Target, the gamma subunit of sarcosine oxidase from Hyphomicrobiales (possibly one domain of it): MLQVLGAPAEVGKSGEIADKYGFSVRKNGPADRFWVADQPVSSGFLPEISAQWPELSVVDQSHGRVRIAIEGDAVEDVLAKGTGIDLANFEVGSATTTLIGHIATHITRIAPDRFELMVLRGFAESLWHDLETMIREFI

Starting design, a 94-residue minibinder: RSIFAIAYLLGDAEAVGGEFSRNGDLYRLAFRIRDPELRERFIEALRSLPSSSRFYPDPDDPDLIIVDNLDSEEADRVFDFFRSAGFPVPRLSR

Structure prediction before any mutation:
Amino acid sequence: MLQVLGAPAEVGKSGEIADKYGFSVRKNGPADRFWVADQPVSSGFLPEISAQWPELSVVDQSHGRVRIAIEGDAVEDVLAKGTGIDLANFEVGSATTTLIGHIATHITRIAPDRFELMVLRGFAESLWHDLETMIREFI
Amino acid sequence: RSIFAIAYLLGDAEAVGGEFSRNGDLYRLAFRIRDPELRERFIEALRSLPSSSRFYPDPDDPDLIIVDNLDSEEADRVFDFFRSAGFPVPRLSR
């Protein structure tokens, strides 16, 4: 995964570049996006993108961040235990940074019953444990 | 009954994950572990637990380990073991 930073106008229109290279774009703020791909990023990609679009700062987050999927018919009820987001109004494709418990977490709604969570690697085990605990208390 | 799945992702693949459900008072825990060395360590440790007779590899999916018919206390031990083994965070370097 990559993080794309810059002026809000430049970042806001970077979605066409992401589409060209096969990334899904996830909003993190007006000047901040995550680009997520199904395939590994080639070693020459970051220099190429930085050269072609110098107005964007592209950071490789593949080693520093972890993606966790959670899915279930009652997944909103599970996540509501740990986050203050109004999940009923958090449409598919919506993404933001929030807290789950005390952990800063980027959340994306992938499908009605599926979410993806992105966290700093150092917090990944703690978040996993919190999710397991919330699942056990719910079932 | 409620069914939940949770997984670490690497690209579009589940590197380490679990599917957790309950039917009445009994739990079913299914673990997907793609790394064969990590999977063998998990199986070996499961054999040390009192619930060892209730786990089996899926015959059609060698990455999938099922631990079935657990009471609440047995399920808690399997969850605690999974956590303590350091499973949740696979190596993500590429």
């Amino acid at each position: 995964m990559l993080q794309v930073l810059g002026a809000p106008a430049e970042v806001g229109k970077s979605g066409e570049i992401a589409d060209k290279y096969g990334f899904s774009v996830r909003k993190n703020g007006p000047a901040d996006r995550f680009w997520v791909a199904d395939q590994p990023v080639s070693s020459g990609f970051l220099p190429e993108i930085s050269a072609q679009w110098p107005e964007l700062s592209v950071v490789d987050q593949s080693h520093g961040r972890v993606r966790i999927a959670i899915e279930g018919d009652a997944v909103e009820d599970v996540l509501a235990k740990g986050t203050g987001i109004d999940l009923a109004n958090f449409e598919v494709g919506s993404a933001t940074t929030t807290l789950i418990g005390h952990i800063a977490t980027h959340i994306t709604r992938i499908a009605p019953d599926r979410f993806e969570l992105m966290v700093l690697r150092g917090f990944a085990e703690s978040l996993w444990h919190d999710l397991e605990t919330m699942i056990r208390e719910f079932i | 009954r409620s069914i939940f799945a949770i997984a670490y992702l690497l690209g579009d693949a589940e590197a380490v994950g679990g599917e957790f459900s309950r039917n009445g008072d009994l739990y079913r825990l299914a673990f997907r572990i793609r790394d064969p060395e990590l999977r063998e360590r998990f199986i070996e440790a499961l054999r040390s637990l009192p619930s060892s007779s209730r786990f089996y590899p899926d015959p059609d999916d060698p990455d999938l380990i099922i631990v079935d018919n657990l009471d609440s206390e047995e399920a808690d031990r399997v969850f605690d073991f999974f956590r303590s083994a350091g499973f949740p965070v696979p190596r993500l370097s590429r």

The site combined a target strand, R65 to E71, with a helical face running from about R121 to F138. The binder's first strand paired with the target strand through backbone hydrogen bonds from A5, A7 and L9. The intervening binder side chains, F4, I6 and Y8, met a largely hydrophobic surface that included target I68, W128 and I135, while the binder's second helix lay against the helical face. All structures and binding effects described here were computed, and none was measured in an experiment. Residues belong to the binder unless marked as the target's.

## Step 1: A7->S, Y8->M, G17->R

A7 paired with target A69. Y8 rested on target V66, I68 and W128 and hydrogen-bonded to the backbone of target A124, while G17, in the second strand, grazed target W128.

The modelled interaction got stronger, and all three edits were carried forward. S7 kept the pairing, M8 kept the packing without the hydrogen bond, and R17 formed a salt bridge with target E71 despite lying near target R114. The flexible methionine or the new charge pair may have helped, but their effects were not separated.

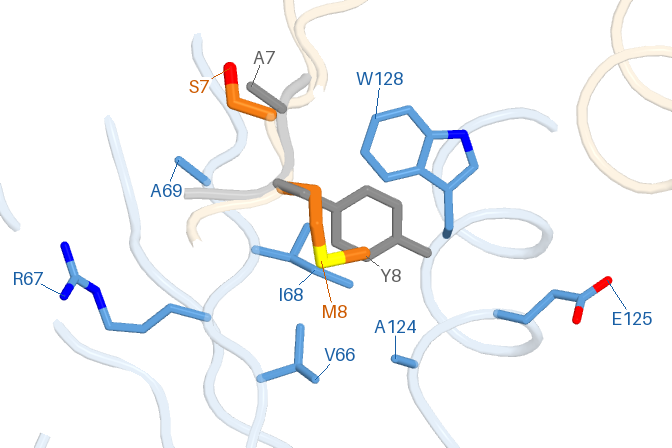
Y8->M and A7->S near target V66, I68, A69 and W128, with old side chains gray, new ones orange and target residues blue. Only one of the repeated predictions is pictured each time, with dashes for its possible hydrogen bonds; the text counts only contacts that most of the models share.

## Step 2: S7->A, Y27->W

S7 bonded through its backbone to target A69, and Y27, in the third strand, touched target I139.

The pair was predicted to be neutral and was not kept. A7 made the same backbone bond, and W27 reached target R136 as well as I139. Neither the serine hydroxyl nor the larger ring seemed to matter much.

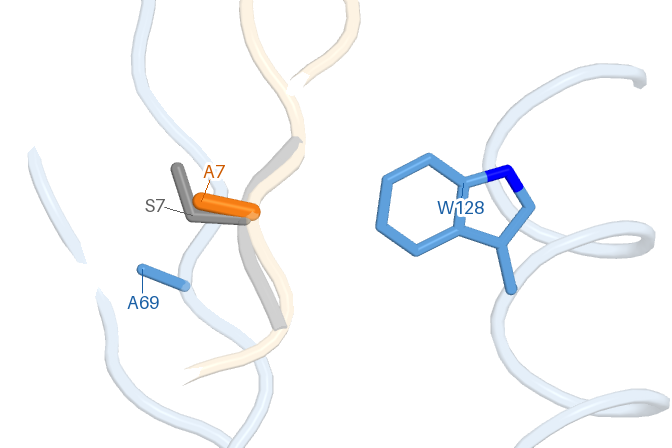
S7->A beside target A69 and W128.

## Step 3: L9->R, E19->F

L9 paired with the backbone of target R67 and lay against target R67 and E116. E19, in the second strand, had no lasting target contact.

This variant ranked better and became the running best. R9 kept the pairing and gained a salt bridge and a backbone-directed hydrogen bond to target D38, although it sat near the positive target R67. F19 stayed off the interface, and R17 lost its salt bridge. Reaching the aspartate was the likeliest benefit, though an indirect effect of F19 remained possible.

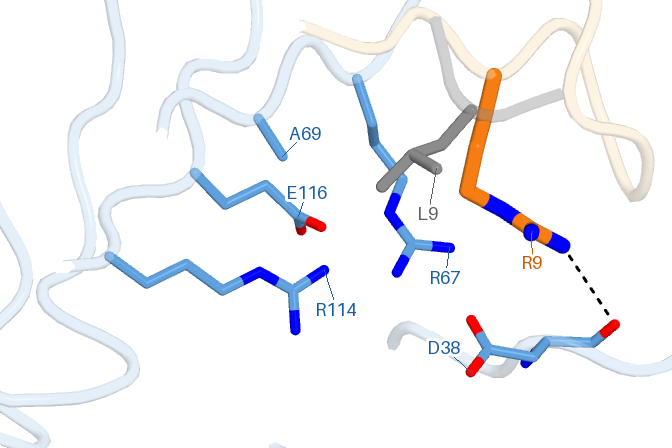
L9->R among target D38, R67 and E116.

## Step 4: A5->R, R83->H

A5 paired with target E71, and R83, in the second helix, leaned on target H129.

The edits were predicted to be strongly deleterious and were dropped. R5 kept the backbone bond and packed against target E71 without forming a salt bridge. H83 made no stable contact, and Y27 came off target I139. A long side chain at position 5 may have disturbed the fit, or the lost helix contact may have mattered.

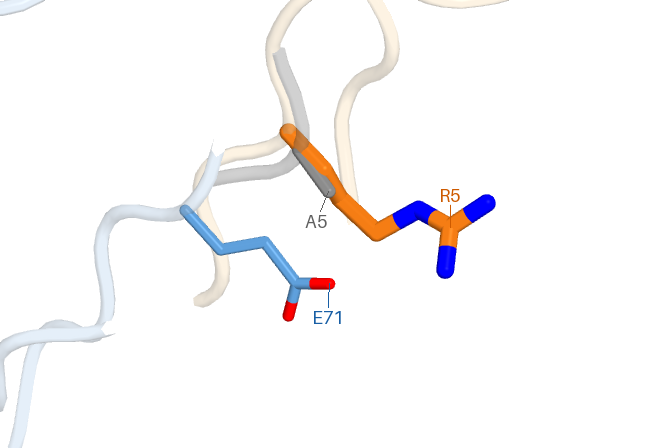
A5->R next to target E71.

## Step 5: F4->W, A5->V

F4 occupied a pocket lined by target G72, A74, V78, I135, F138 and I139, beside the backbone bond from A5 to target E71.

The modelled interaction got much weaker, so the running best stood. The binder shifted, W4 no longer reached target F138 or I139, and F20 left target I135. Tryptophan may have been too large for the pocket, though branched V5 could also have been responsible.

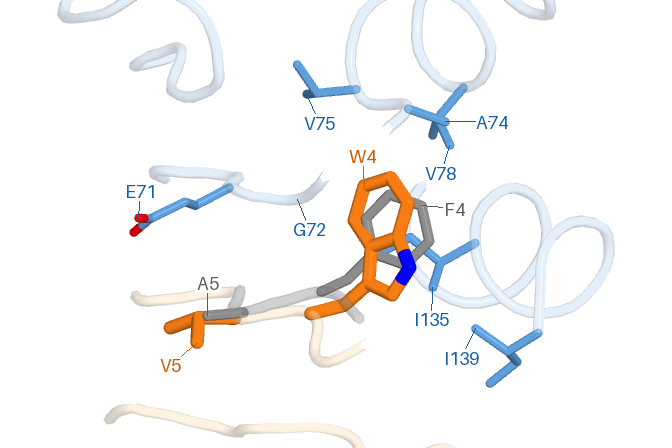
F4->W and A5->V with target E71, A74, V78, I135 and I139.

## Step 6: I3->A, D76->Y, F87->H

Loop residue I3 only brushed target E71 to D73. D76, in the second helix, formed a salt bridge with target R136, and F87, in a later loop, touched target W128.

Together the edits were predicted to be harmless, but they brought no gain and were not kept. A3 remained peripheral, Y76 packed against target R136, and H87 met target E125. The new packing may have offset what was lost.

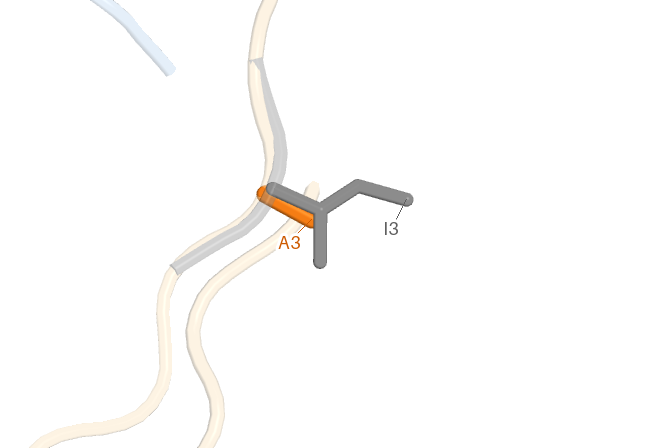
I3->A, with no target residue near enough to draw.

## Step 7: S7->Y, R22->M

S7 sat in the paired strand opposite target A69, and R22, in the second strand, lay on target I139.

The variant ranked far worse and was discarded. It could not be placed reliably on the target, so no new contacts could be read. One possibility was that a bulky ring at position 7 obstructed strand pairing.

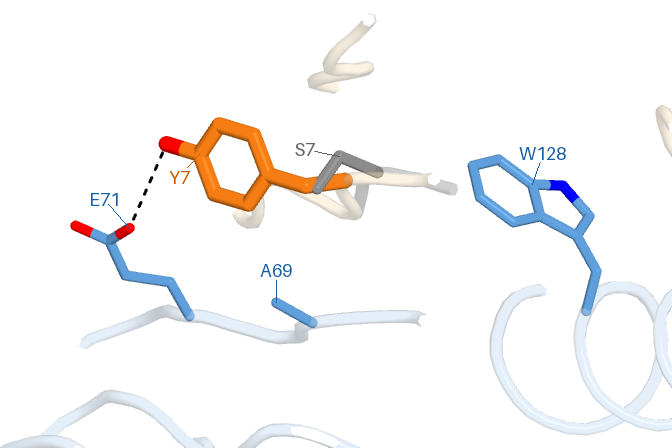
S7->Y near target A69, E71 and W128.

## Step 8: M8->K, L10->Y

In the first strand, M8 contacted target I68, A124 and W128, and L10 touched target V66.

These edits were predicted to be very harmful and were rejected. K8 lay against target V66, I68 and W128, and Y10 added target R121, but D76 and F79 lost contacts with the target helix. Placing a charge among hydrophobic residues was the probable cost, although it was not tested alone.

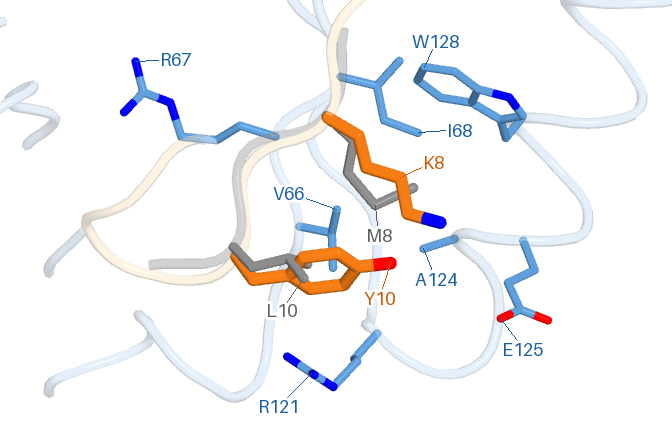
M8->K and L10->Y with target V66, I68, R121 and W128.

## Step 9: S72->E, L92->I

S72, in the second helix, skimmed target R136, and L92, near the binder's C-terminus, touched target H63.

A much weaker modelled interaction left the running best unchanged. Neither new residue held a target contact, the binder moved, and the salt bridge from D76 to target R136 broke. The contacts did not explain why two peripheral edits cost so much.

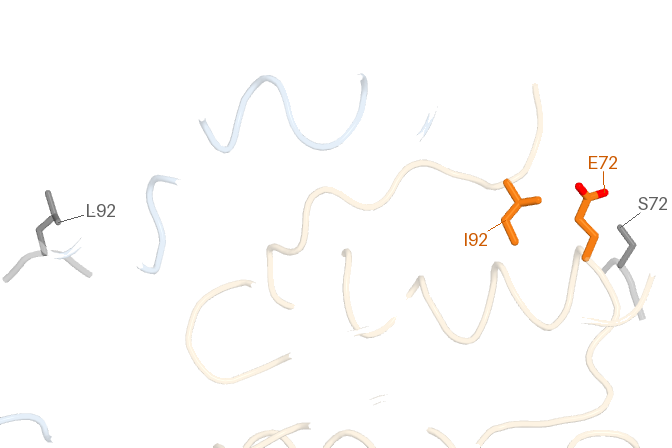
L92->I and S72->E, with the old binder laid onto the new pose and no target residue within drawing range.

## Step 10: A5->V, F20->Y, F87->M

A5 paired with target E71, F20 in the second strand rested on target I135, and F87 met target W128.

The combination ranked far worse and was set aside. V5 kept its backbone bond, but in a shifted pose Y20 only grazed target I139 and M87 lost contact. As in both earlier variants with a larger residue at position 5, L10 gained contacts with target H63 and R121, suggesting that bulk there altered how the strand sat.

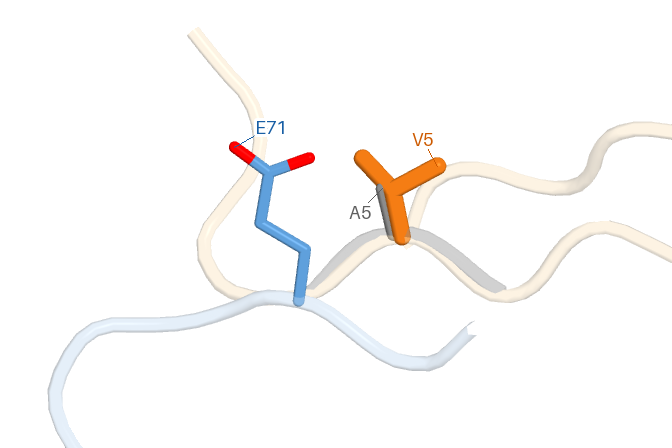
A5->V beside target E71.

## Step 11: R9->K, R22->L

R9 bridged to target D38 and paired with target R67, while R22 touched target I139.

The outcome was predicted to be severely deleterious, and neither edit was kept. No dependable bound arrangement emerged. Lysine preserves the charge but offers fewer hydrogen bonds than arginine, which may have mattered. The loss of R22, shared with step 7, was equally suspect.

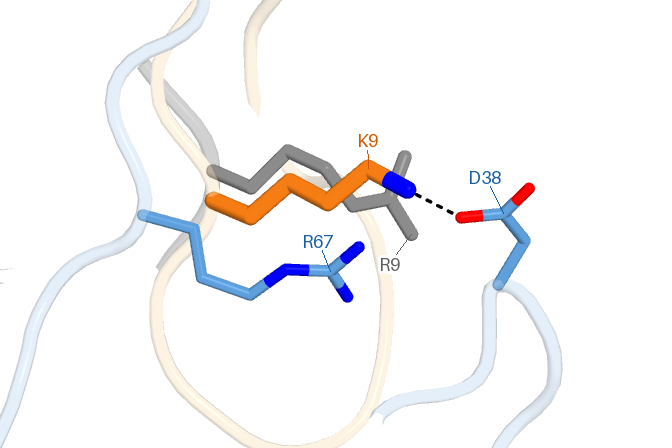
R9->K with target D38 and R67.

## Step 12: F20->Y, F79->H

F20 lay on target I135, and F79, in the second helix, lay against target E132 and R136.

The pair was predicted to be beneficial and entered the running best. Y20 still touched target I135 and now hydrogen-bonded to target W128 and E132. H79 also bonded to target E132, and D12 gained bonds to the backbones of target M1 and A37. Polar rings probably suited the glutamate better than phenylalanines did. Y20 had made neither bond in step 10, so its value appeared to depend on the accompanying edits.

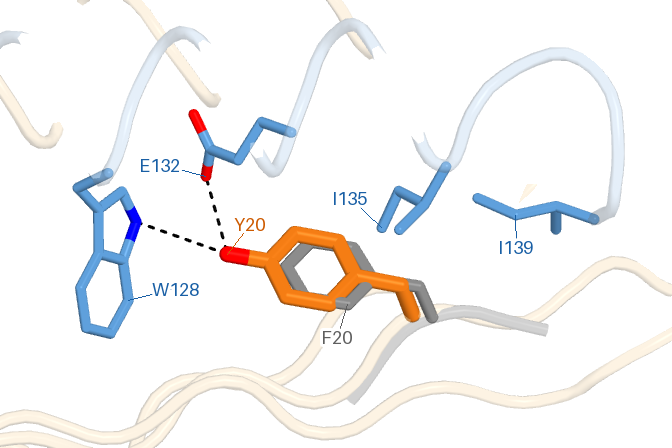
F20->Y among target W128, E132, I135 and I139.

## Step 13: R1->W, S7->L, S21->V

N-terminal R1 touched target I139, which S21 in the second strand only brushed. S7 paired with target A69.

This set ranked far worse than the running best and was dropped. Its placement was too uncertain to assign contacts. The resemblance to step 7, this time with R22 intact, pointed toward a size limit at position 7.

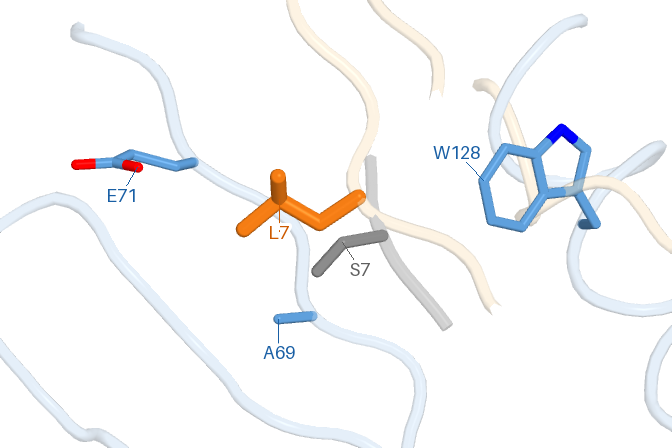
S7->L near target A69, E71 and W128, with the variant laid onto the earlier design's pose.

## Step 14: S2->E, R22->K

Both residues met the target's C-terminal end, S2 through a backbone bond to target F138 and R22 by resting on target I139.

The modelled interaction became far weaker, and the edits were not retained. E2 and K22 both lacked stable contacts, and R1 also let go of target I139. A looser hold on this end of the site was a plausible cause, even though position 22 stayed positive.

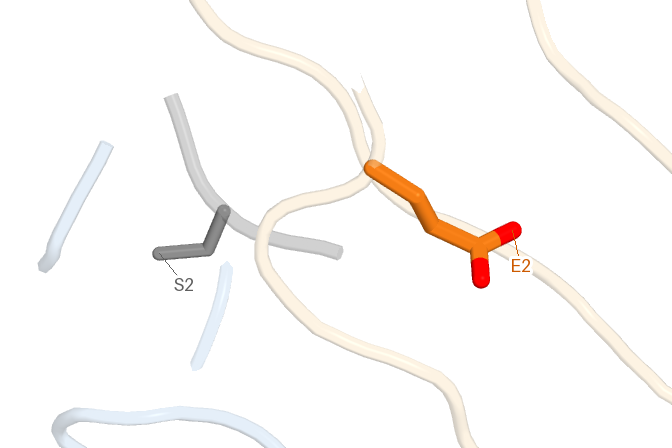
S2->E, with the old binder superposed on the new pose and no target residue close enough to show.

## Step 15: I6->L, F87->Y, L92->P

I6 nestled among target I70, W128, L131 and E132. F87 covered target A124, E125 and W128, and L92 touched target R121.

The three edits were predicted to be harmful and were left behind. L6 kept the same neighbours, but Y87 lost its contacts, P92 hardly reached target R121, and Y20 lost its bond to target W128. The damage seemed more likely to come from the two loop edits than from L6.

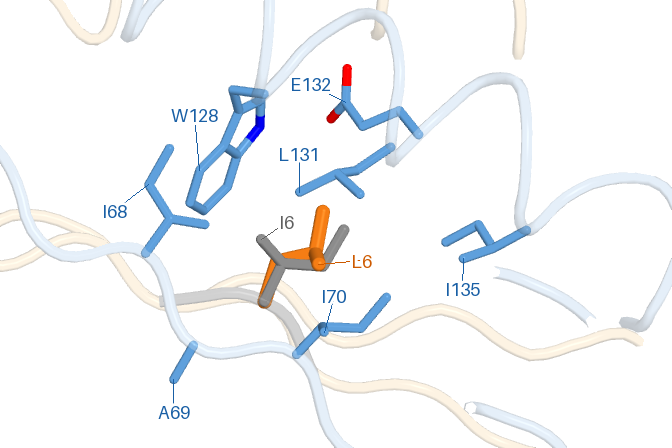
I6->L with target I70, W128, L131 and E132.

## Step 16: Y20->N, R22->M

Y20 hydrogen-bonded to target W128 and E132 and packed against target I135, while R22 contacted target I139.

The running best stayed, because this variant ranked much worse. The binder shifted, and neither new side chain held on to the target. Asparagine was probably too short to replace tyrosine's reach and packing, though losing R22 may also have contributed.

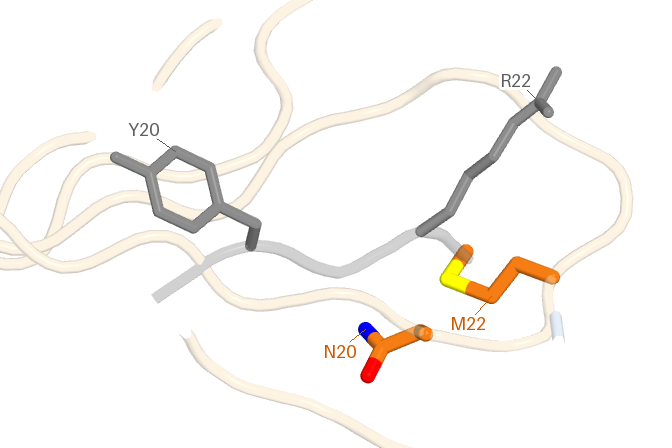
Y20->N and R22->M, with the old binder laid onto the new pose and no target residue near enough to draw.

## Step 17: F4->D, M8->F, D76->S

F4 filled the pocket around target V78 and I135. M8 lay on target V66, I68, A124 and W128, and D76 bridged to target R136.

The edits were predicted to be highly deleterious and were discarded. In a displaced pose, D4 kept only target G72 of its pocket neighbours and made a backbone bond to target E71. F8 retained the contacts of M8, and S76 lost the salt bridge. Exchanging a pocket-filling ring for a small charged group was the likeliest cause, since D76 had been replaced without net loss in step 6.

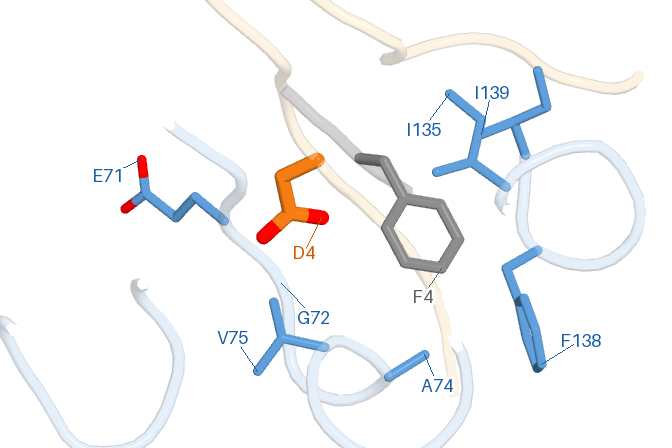
F4->D near target G72, A74, I135, F138 and I139.

## Step 18: S2->V, F87->Q

S2 bonded to the backbone of target F138, and F87 rested on target A124, E125 and W128.

The modelled interaction got weaker, and the pair was not adopted. Neither V2 nor Q87 made a lasting contact, and R1 slipped off target I139. Glutamine probably could not reproduce the ring's packing, and valine may have changed the shape of the N-terminal loop.

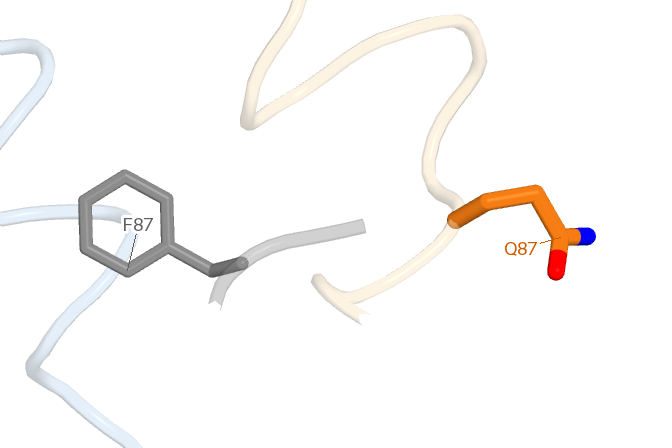
F87->Q, with the old binder superposed on the new pose and no target residue within drawing range.

## Step 19: S7->V, R83->K, L92->I

S7 paired with target A69, R83 lightly touched target E125 and H129, and L92 lay on target R121.

This variant ranked far worse and was not kept. V7 and I92 preserved those contacts and K83 packed against target H129, yet F82 and F87 both came off target W128. The edited residues' own contacts did not explain the loss, although larger residues at position 7, and L92->I, had appeared in poorly ranked variants before.

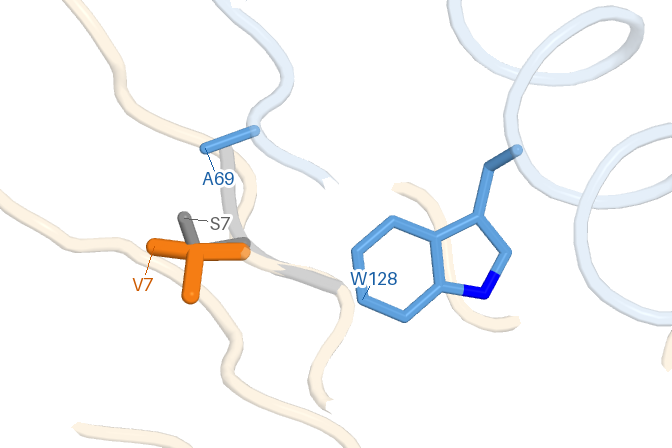
S7->V beside target A69 and W128.

## The final design and what the predictions favored

The overall best was the design from step 12: RSIFAISMRLGDAEAVRGFYSRNGDLYRLAFRIRDPELRERFIEALRSLPSSSRFYPDPDDPDLIIVDNLDSEEADRVHDFFRSAGFPVPRLSR

It carried A7->S, Y8->M, L9->R, G17->R, E19->F, F20->Y and F79->H. It ranked far better than the start, and its interface was predicted with confidence.

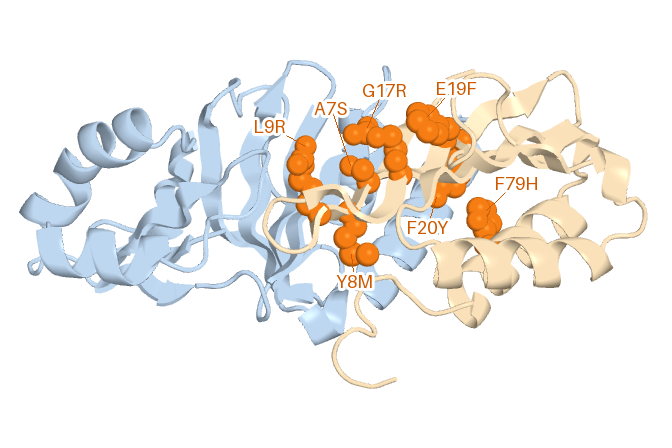
The final complex, with the target pale blue, the binder pale orange and side chains that differ from the start as orange spheres.

The predictions favored a binder strand paired with target E71, A69 and R67 through positions 5, 7 and 9. They preferred small residues at the first two, alanine at 5 and serine or alanine at 7. Hydrophobic F4, I6 and M8 filled the space between the target's strand and helices, with F82 and F87 adding aromatic packing on target W128.

Around that core, the predictions favored arginine at 9 facing target D38, and hydrogen-bonding rings at 20 and 79 facing target E132. The best design also kept R1, S2 and R22 against the target's C-terminal end. Positions 3, 27 and 76 appeared more tolerant.

Because every step combined edits, these preferences were inferences. On that evidence, the predictions favored avoiding bulk at 5 and 7, charge at 4 and 8, tryptophan at 4, a short side chain at 20, and replacement of R22, even by lysine.